# Tuning a minibinder against an Xcc1710-like domain

The surface covered by this binder combined a helical stretch of the target with neighbouring strands and loops, and mixed nonpolar side chains with charged ones. The target was an Xcc1710-like domain-containing protein from Legionellales, and the binder was a 70-residue miniprotein.

Target sequence: MQLSLDTGNGNYRIRAYEPGNITINNDHYQSSMIVTPKQLVSDWPPQTIAELLTAHLQDLLIDKPEVILLGTGSQCVFPEQDVLAPIRTQQIGLEIMDTAAACRTFNVLMAEGRQVVAGLIIR

Starting binder sequence: RRARYARFRLGSRDRLRLLIPAFSLPDPVRAYRVLVRGGLIPDPPEEPRFDSDDRWDFIIRELERFRRRQ

Predicted structure:
């Protein structure tokens, strides 16, 4: 079986992360992004956790996730409750961690065939 | 206070409750030990032998290997 590392068909592996740079398969990205089993959404607007709005969290509801990972950048920072409240009513698990941890967690959940969506704040 | 790292009887949702905290740790050796203690990686008491690549990738391959033997 030939796997294209840059297809939108469910074989994403987050190979590296540092603040300002995410490597997925063989591609490099310099903006925040959303990663799901089916697609990559580049240029996700919040580049730091301080810029995160409720509308950005709504973007993570694509592809019917069983669990949502929020990578908050170089350090784990919890958004204010008013930002989180609307997504928490969706009855979907939201796990908040720094972006390096979110990348690792995405890789393991992806390898297990889970419907995971990761919002990765790059800085 | 109970069932945070409950042993082997866990279902699919309970497996996530062990995987997510383990992979949130900054240290792959500590994460590996959490997974062994929780029963997701059955392993002898000796230190794990990480290959020369990414230690996190090693742990993911071990989880996949033992899941398929389930």
């Amino acid at each position: 079986m030939q796997l294209s590392l840059d297809t939108g068909n469910g074989n994403y592996r987050i190979r590296a992360y540092e603040p300002g740079n995410i490597t997925i398969n063989n591609d490099h990205y310099q903006s925040s992004m959303i990663v799901t089993p089916k697609q990559l959404v580049s240029d996700w607007p919040p580049q730091t956790i301080a810029e995160l709005l409720t509308a950005h969290l709504q973007d993570l509801l694509i592809d019917k996730p069983e669990v949502i990972l929020l990578g908050t950048g170089s350090q784990c920072v919890f958004p204010e409750q008013d930002v989180l409240a609307p997504i928490r009513t969706q009855q979907i698990g939201l796990e908040i961690m720094d972006t390096a941890a979110a990348c690792r967690t995405f890789n393991v959940l992806m390898a297990e065939g889970r419907q995971v969506v990761a919002g990765l704040i790059i800085r | 206070r109970r069932a945070r790292y409950a042993r082997f009887r866990l279902g699919s949702r309970d497996r996530l409750r062990l995987l997510i905290p383990a992979f949130s740790l900054p240290d792959p050796v500590r994460a590996y030990r959490v997974l062994v203690r929780g029963g997701l990686i059955p392993d002898p008491p000796e230190e794990p032998r990480f290959d020369s690549d990414d230690r996190w990738d090693f742990i993911i391959r071990e989880l996949e290997r033992f899941r398929r033997r389930q």

All structures and binding effects described here were computed, and experiments would be needed to confirm them. Each mutant carried two swaps in the binder and was compared with the template, meaning the best design up to that point.

## p.Ser12Tyr and p.Arg67Thr

Binder Ser12, in helix 1, hydrogen-bonded to target Arg114. Binder Arg67, in helix 3, formed a salt bridge with target Glu112 but lay near the like charge of Arg114. When p.Ser12Tyr and p.Arg67Thr were introduced into the template, predicted binding held about steady.

In a shifted pose, Tyr12 rested against target Val67 and Arg114, and Thr67 against Glu112. New packing and less repulsion may have offset the lost polar bonds. The starting design remained the template.

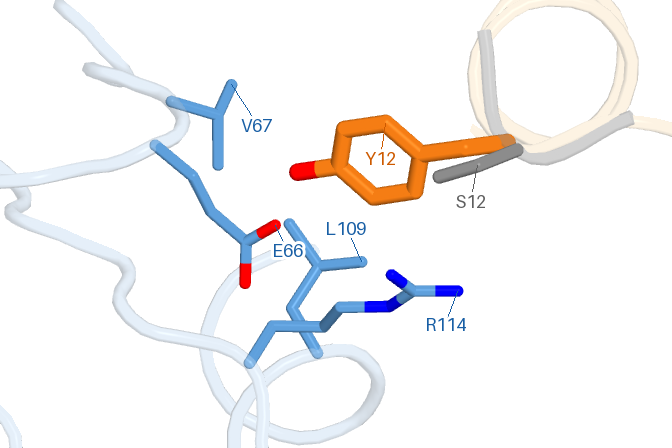
The p.Ser12Tyr site near target Glu66, Val67, Leu109 and Arg114, with the old binder overlaid on the new pose (old side chain gray, new one orange, target residues blue). The close-ups each come from a single predicted structure, whose polar contacts are dashed; the description keeps to bonds found in a majority of the models.

## p.Phe23Trp and p.Ile60Val

Binder Phe23 lay against target Arg104, Thr105 and Val108, with a backbone hydrogen bond to Arg104. Binder Ile60 touched target Asn107 and Val108. With the template as the baseline, p.Phe23Trp and p.Ile60Val sharply lowered predicted affinity.

No reliable pose emerged, and the pair was dropped. The larger tryptophan ring may not have fitted against the target helix, though the valine's effect could not be separated.

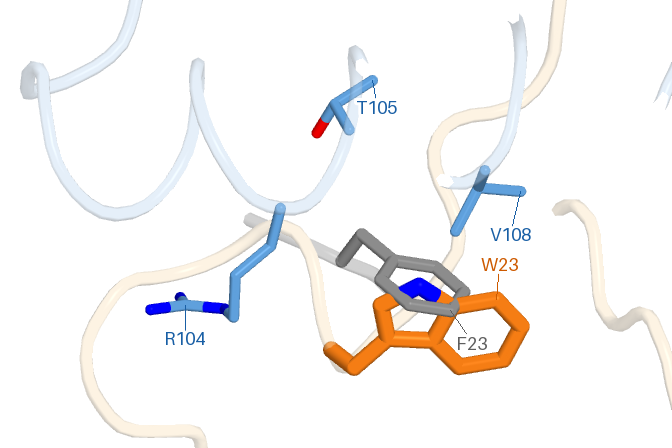
The p.Phe23Trp site with target Arg104, Thr105 and Val108.

## p.Ile20Lys and p.Phe23Tyr

Binder Ile20 touched Glu95 on a target strand, while binder Phe23 sat on the target helix. When introduced into this binder, p.Ile20Lys and p.Phe23Tyr severely impaired modelled binding.

The mutant could not be placed with confidence and was set aside. Lysine might seem a natural partner for glutamate, but both swaps put polar groups at packing positions, where shedding water may have been costly.

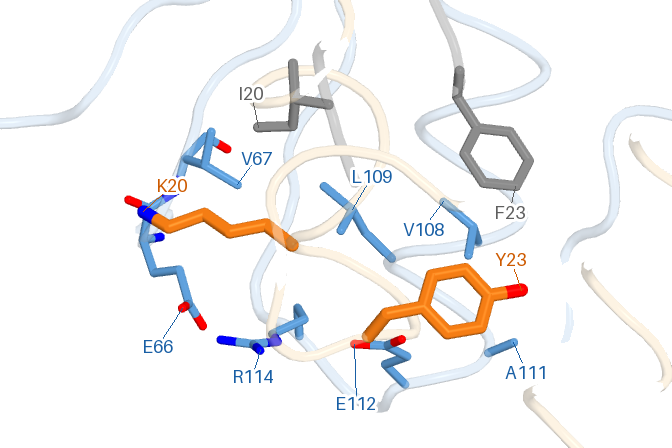
The p.Ile20Lys and p.Phe23Tyr mutant overlaid on the template's pose, with target residues including Val108, Leu109 and Glu112.

## p.Arg15Lys and p.Glu64Val

Binder Arg15 formed a salt bridge with target Glu112, close to the positive target Arg114. Binder Glu64, in helix 3, had no lasting contact. For the p.Arg15Lys and p.Glu64Val mutant, the interface was predicted to bind better.

Lys15 kept the salt bridge without the close approach to Arg114. Val64 settled against target Ala111, and binder Leu19 gained contact with target Val108. Added nonpolar contact, reduced repulsion or both could explain the gain. This mutant became the template.

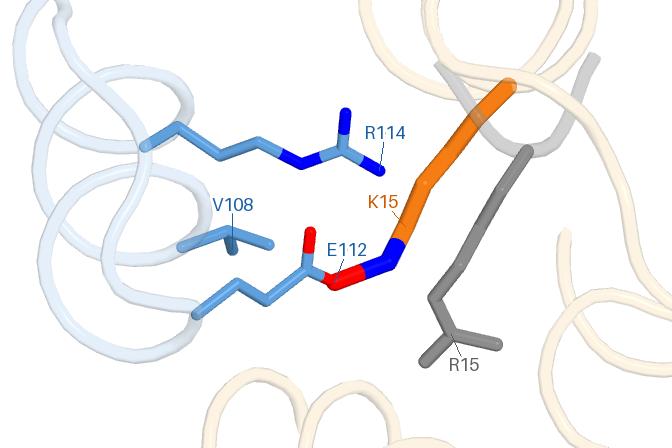
The p.Arg15Lys site with target Val108, Glu112 and Arg114.

## p.Leu19Arg and p.Phe23Thr

Binder Leu19 touched target Thr105 and Val108, and binder Phe23 covered those two along with Ala101 and Arg104. With p.Leu19Arg and p.Phe23Thr in place, computed binding fell steeply.

There was no trustworthy pose, and neither swap was kept. Threonine probably covered too little of the helix, while arginine may have brought an unwelcome charge onto a largely nonpolar patch.

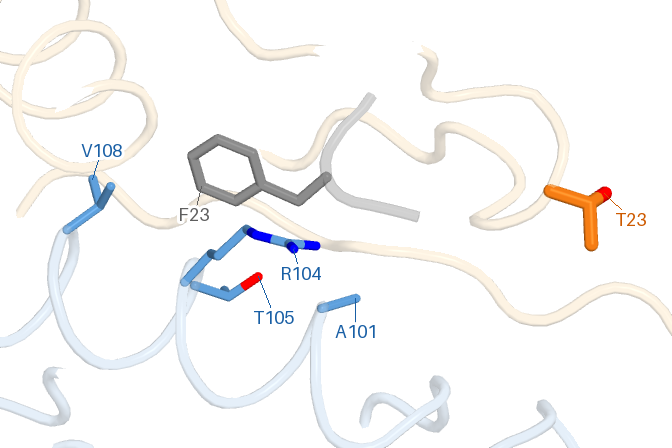
The p.Phe23Thr swap overlaid on the template's pose, with target Ala101, Arg104, Thr105 and Val108.

## p.Ser12Asp and p.Leu63Val

Binder Ser12 still hydrogen-bonded to target Arg114, and binder Leu63 only grazed target Val108. Here is what p.Ser12Asp and p.Leu63Val did to this binder: they raised its predicted affinity.

The pose shifted, Asp12 formed a salt bridge with Arg114, and Val63 sat against Val108. Aspartate offered the arginine a complementary charge, and the shorter valine may have let helix 3 seat more snugly. Neither was tested alone, and both entered the template.

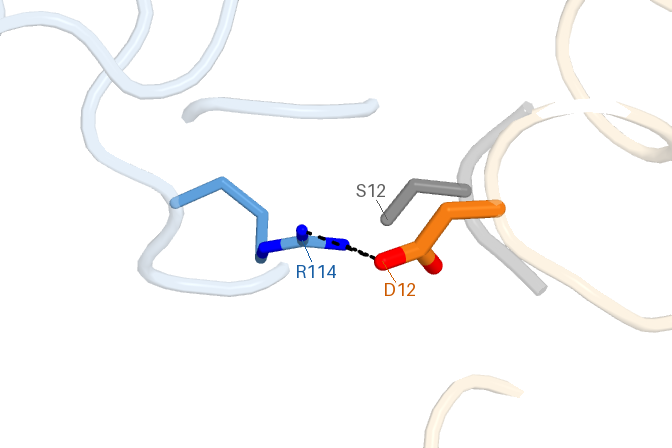
The p.Ser12Asp site with target Arg114.

## p.Phe23Tyr and p.Ser24Thr

Binder Phe23 retained its place on the target helix, while neighbouring Ser24 brushed target Met97, Asp98 and Ala101. When p.Phe23Tyr and p.Ser24Thr were introduced into the template, predicted binding declined greatly.

No dependable pose was found, so the template stood. The additions were small, a hydroxyl and a methyl, which suggested that this corner had little tolerance for extra bulk or polarity.

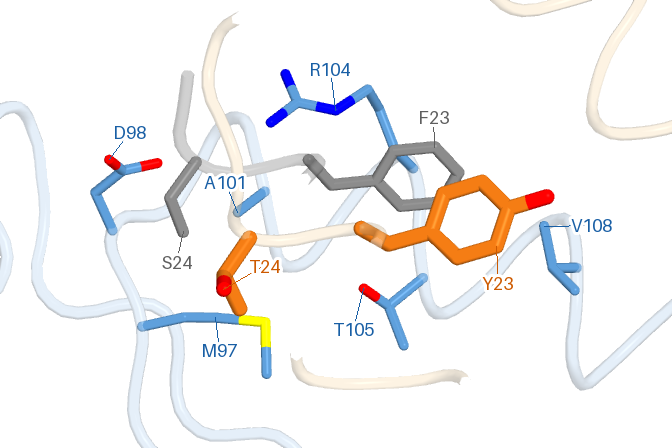
The p.Phe23Tyr and p.Ser24Thr sites with target Met97, Asp98, Ala101, Arg104, Thr105 and Val108.

## p.Lys15Arg and p.Ile60Thr

Binder Lys15 paired with target Glu112, and binder Ile60 lay against target Arg104, Asn107 and Val108. Relative to the template, p.Lys15Arg and p.Ile60Thr raised computed affinity.

The restored Arg15 kept the salt bridge, and Thr60 touched Asn107 and Val108. Binder Phe8 gained contact with target Arg114 and binder Val64 with target Glu112, while binder Leu19 left Val108. Threonine, bearing both a hydroxyl and a methyl, may have suited the boundary between polar and nonpolar surface. Arginine may also have been easier to accommodate now that binder Asp12 paired with Arg114. Both swaps were carried forward.

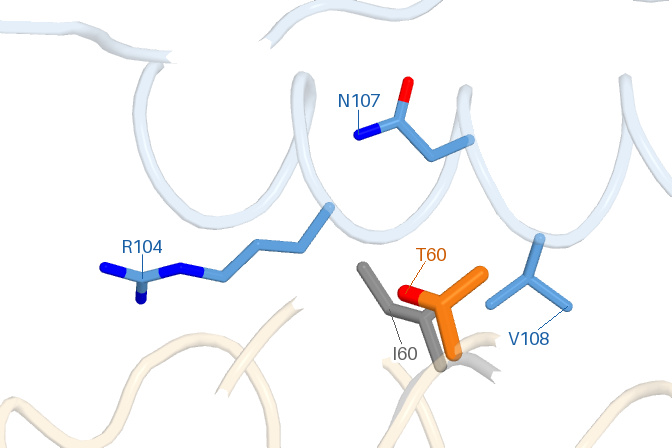
The p.Ile60Thr site with target Arg104, Asn107 and Val108.

## p.Phe23Tyr and p.Leu25Gln

Binder Phe23 spanned target Ala101, Arg104, Thr105 and Val108, and Leu25, in the following binder loop, scarcely reached Arg104. Introduced together, p.Phe23Tyr and p.Leu25Gln strongly impaired predicted binding.

The pose moved. Gln25 made a backbone hydrogen bond to Arg104, but Tyr23 lacked the Ala101 contact. Binder Phe8 lost target Glu66, Val67 and Arg114, and binder Arg15 drew near the like charge of Arg114. A local change thus seemed to unseat a distant part of the interface. The template was retained.

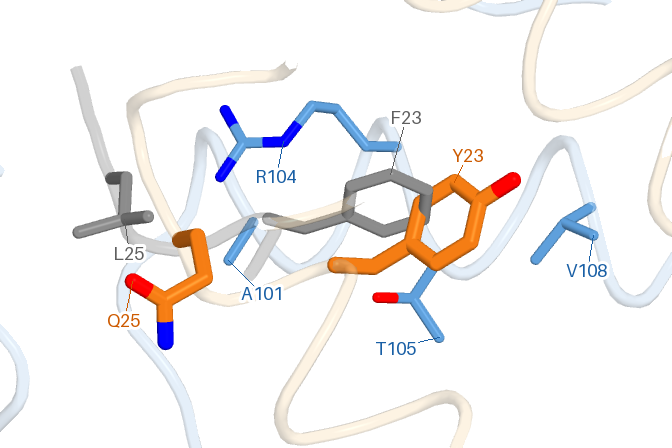
The p.Phe23Tyr and p.Leu25Gln sites with target Ala101, Arg104, Thr105 and Val108.

## p.Trp56Phe and p.Arg67Leu

Binder Trp56, in helix 3, leaned on target Arg104. Binder Arg67 sat near target Arg114, by now without its salt bridge. For the p.Trp56Phe and p.Arg67Leu mutant, the modelled interface bound far worse.

The mutant had no convincing pose and was discarded. Tryptophan offers arginine a broad aromatic face, and shrinking it may have outweighed any relief of repulsion at position 67.

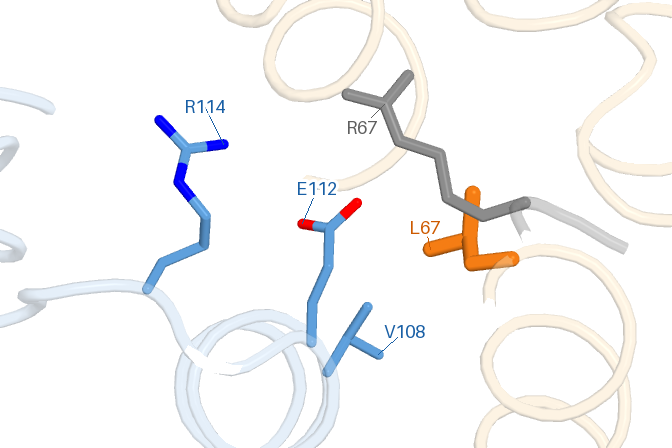
The p.Arg67Leu site with target Val108, Glu112 and Arg114.

## p.Tyr5His and p.Trp56Lys

Tyr5, in a binder loop, touched target Ile92 and Gly93, while binder Trp56 covered target Arg104. With p.Tyr5His and p.Trp56Lys in place, expected binding fell sharply.

The pose was too uncertain to interpret, and the template stayed. A plausible cause was the exchange of an aromatic ring for a positive charge beside Arg104, although the histidine may have contributed.

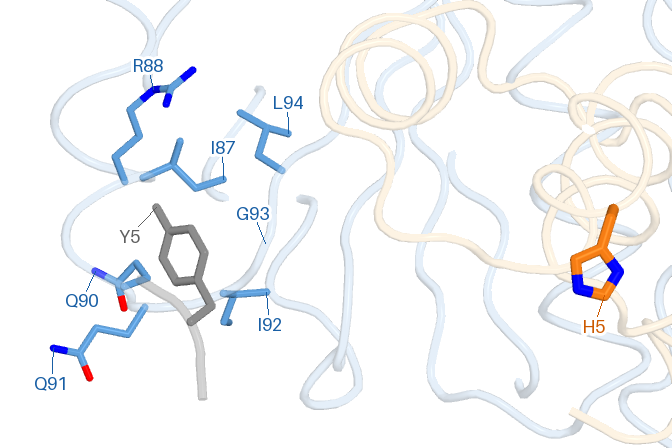
The p.Tyr5His swap overlaid on the template's pose, with target residues including Gln91, Ile92 and Gly93.

## p.Tyr5Gln and p.Arg67Lys

Binder Tyr5 rested on target Ile92 and Gly93, and binder Arg67 lay near target Arg114. Together, p.Tyr5Gln and p.Arg67Lys left predicted affinity essentially unchanged.

Gln5 made no steady contact, and Lys67 remained near Arg114. Elsewhere, binder Arg13 gained a salt bridge with target Glu95, and binder Ser24 a hydrogen bond to target Asp98. Either the tyrosine mattered little or these bonds compensated. The swaps were not adopted.

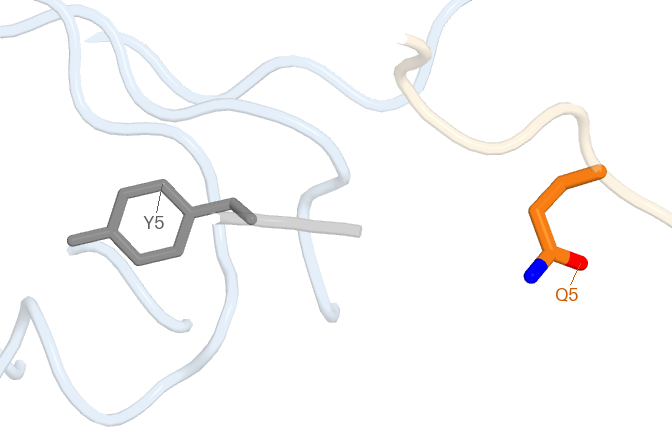
The p.Tyr5Gln site, with the old binder overlaid on the new pose and no target residue close enough to draw.

## p.Tyr5Phe and p.Arg7Gln

In the same binder loop, Tyr5 met target Ile92 and Gly93, and Arg7 met target Glu66. When p.Tyr5Phe and p.Arg7Gln were introduced into the template, computed binding stayed about level.

Phe5 had no persistent partner and Gln7 only skimmed Glu66, while binder Ser24 again bonded to target Asp98. These loop contacts therefore appeared replaceable. The template did not change.

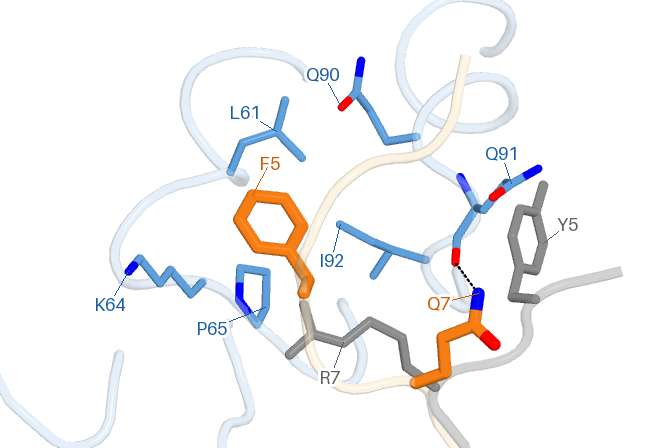
The p.Tyr5Phe and p.Arg7Gln sites, with the old binder overlaid on the new pose, near target residues including Lys64, Gln91 and Ile92.

## p.Pro45Asp and p.Trp56Phe

Binder Pro45 lay in a loop with no steady target contact, whereas binder Trp56 touched target Arg104. Against the template baseline, p.Pro45Asp and p.Trp56Phe greatly lowered predicted affinity.

No credible pose resulted, and the pair was rejected. A second large loss involving Phe56 pointed toward a need for tryptophan, though removing proline could also have loosened the binder's fold.

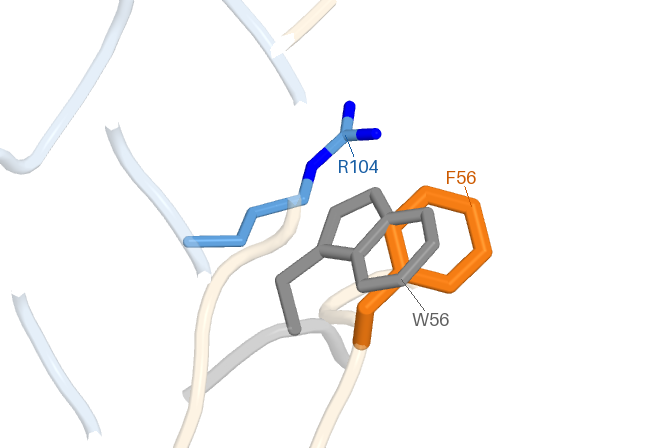
The p.Trp56Phe swap overlaid on the template's pose, with target Arg104.

## p.Arg15Met and p.Asp57Pro

Binder Arg15 formed a salt bridge with target Glu112, as did binder Asp57 with target Arg13. When introduced into this binder, p.Arg15Met and p.Asp57Pro badly impaired modelled binding.

Met15 made only glancing contact with target Leu109 and Glu112, and Pro57 had no steady partner. Binder Val64 lost Glu112, although binder Arg67 regained a salt bridge to it and binder Leu19 returned to target Val108. The lost charge pairs probably mattered, and proline may have distorted helix 3. Neither swap was kept.

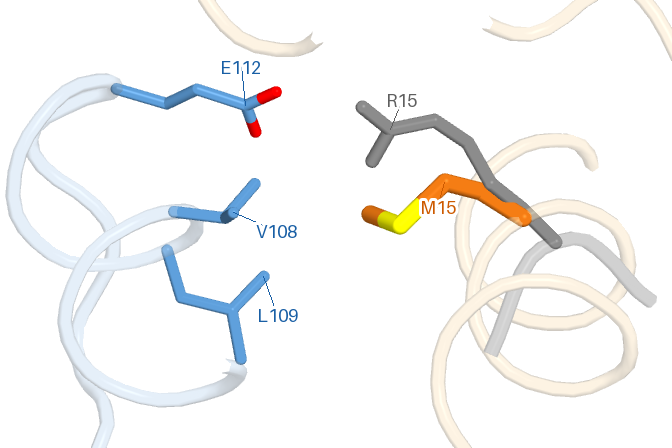
The p.Arg15Met site with target Val108, Leu109 and Glu112.

## p.Arg7Thr and p.Ser24Glu

Binder Arg7 lay against target Glu66, and binder Ser24 lightly touched target Asp98 and Ala101. The p.Arg7Thr and p.Ser24Glu mutant was predicted to bind far worse.

It lacked a reliable pose and was dropped. Since position 7 had tolerated glutamine, suspicion fell mainly on Glu24, which would have put a longer, negative side chain beside Asp98.

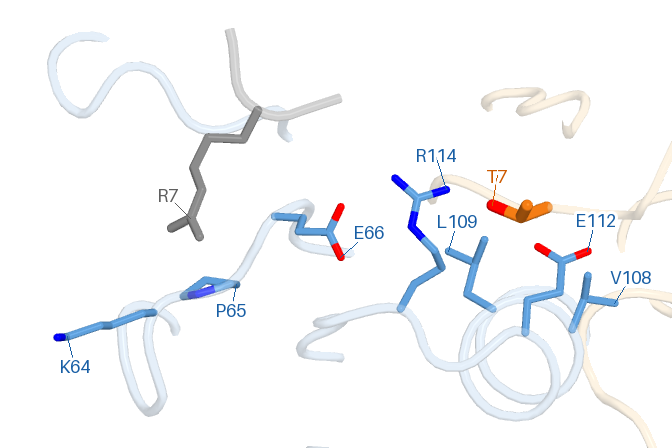
The p.Arg7Thr swap overlaid on the template's pose, with target residues including Lys64, Pro65 and Glu66.

## p.Arg7Tyr and p.Arg67Gly

Binder Arg7 touched target Glu66, and binder Arg67 neighboured target Arg114. With p.Arg7Tyr and p.Arg67Gly in place, predicted binding fell.

Tyr7 found no stable contact, and Gly67 hardly reached target Glu112. Binder Phe8 lost target Arg114, although binder Ser24 gained its bond to target Asp98. Weaker loop packing or a helix made more flexible by glycine could account for the decline. The template was kept.

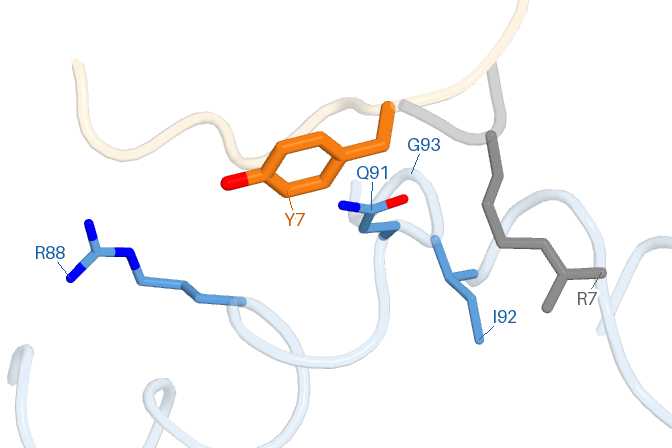
The p.Arg7Tyr site, with the old binder overlaid on the new pose, near target Arg88, Gln91, Ile92 and Gly93.

## The resulting binder

The best design was the template established by p.Lys15Arg and p.Ile60Thr. It differed from the start by p.Ser12Asp, p.Ile60Thr, p.Leu63Val and p.Glu64Val, position 15 having returned to arginine. Its interface was modelled with confidence, and it was predicted to bind far better than the starting design.

Final binder sequence: RRARYARFRLGDRDRLRLLIPAFSLPDPVRAYRVLVRGGLIPDPPEEPRFDSDDRWDFITREVVRFRRRQ

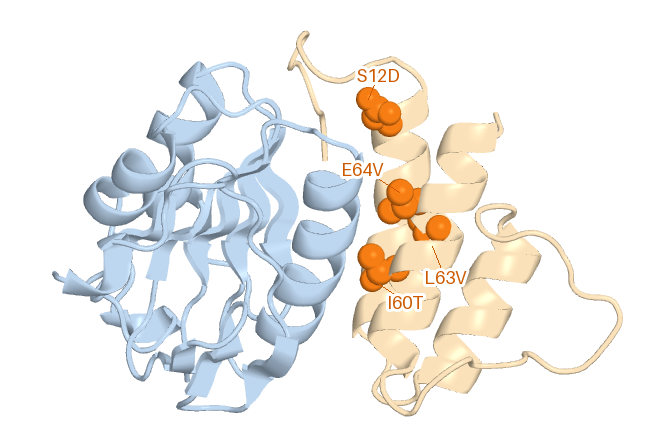
The whole final complex, with the target pale blue, the binder pale orange and the side chains that differ from the start as orange spheres.

## What the predictions favored for this target

The predictions favored aromatic cover for the target helix, with binder Phe23 across target Ala101, Arg104, Thr105 and Val108, and binder Trp56 against Arg104. Every mutant that replaced either fared far worse, although each also carried a second swap. Along binder helix 3, compact side chains were favored: Thr60 by target Asn107 and Val108, Val63 on Val108, and Val64 over Val108, Ala111 and Glu112. Further nonpolar cover came from binder Phe8 on target Val67, binder Leu16 on target Leu109, and binder Ile20 on target Met97.

Around this packing, the best model matched charges, pairing binder Asp12 and Asp57 with target Arg114 and Arg13, and binder Arg15 and Arg17 with target Glu112 and Glu95, respectively. Lysine also made the salt bridge at position 15, and binder positions 5, 7 and 67 tolerated some changes.

The predictions argued against even conservative replacements of binder Phe23 or Trp56, and against positive charges at packing positions 19 and 20. With the same caution about paired swaps, they disfavored an acidic side chain beside target Asp98, the loss of the salt bridges at binder positions 15 and 57, and proline or glycine in helix 3.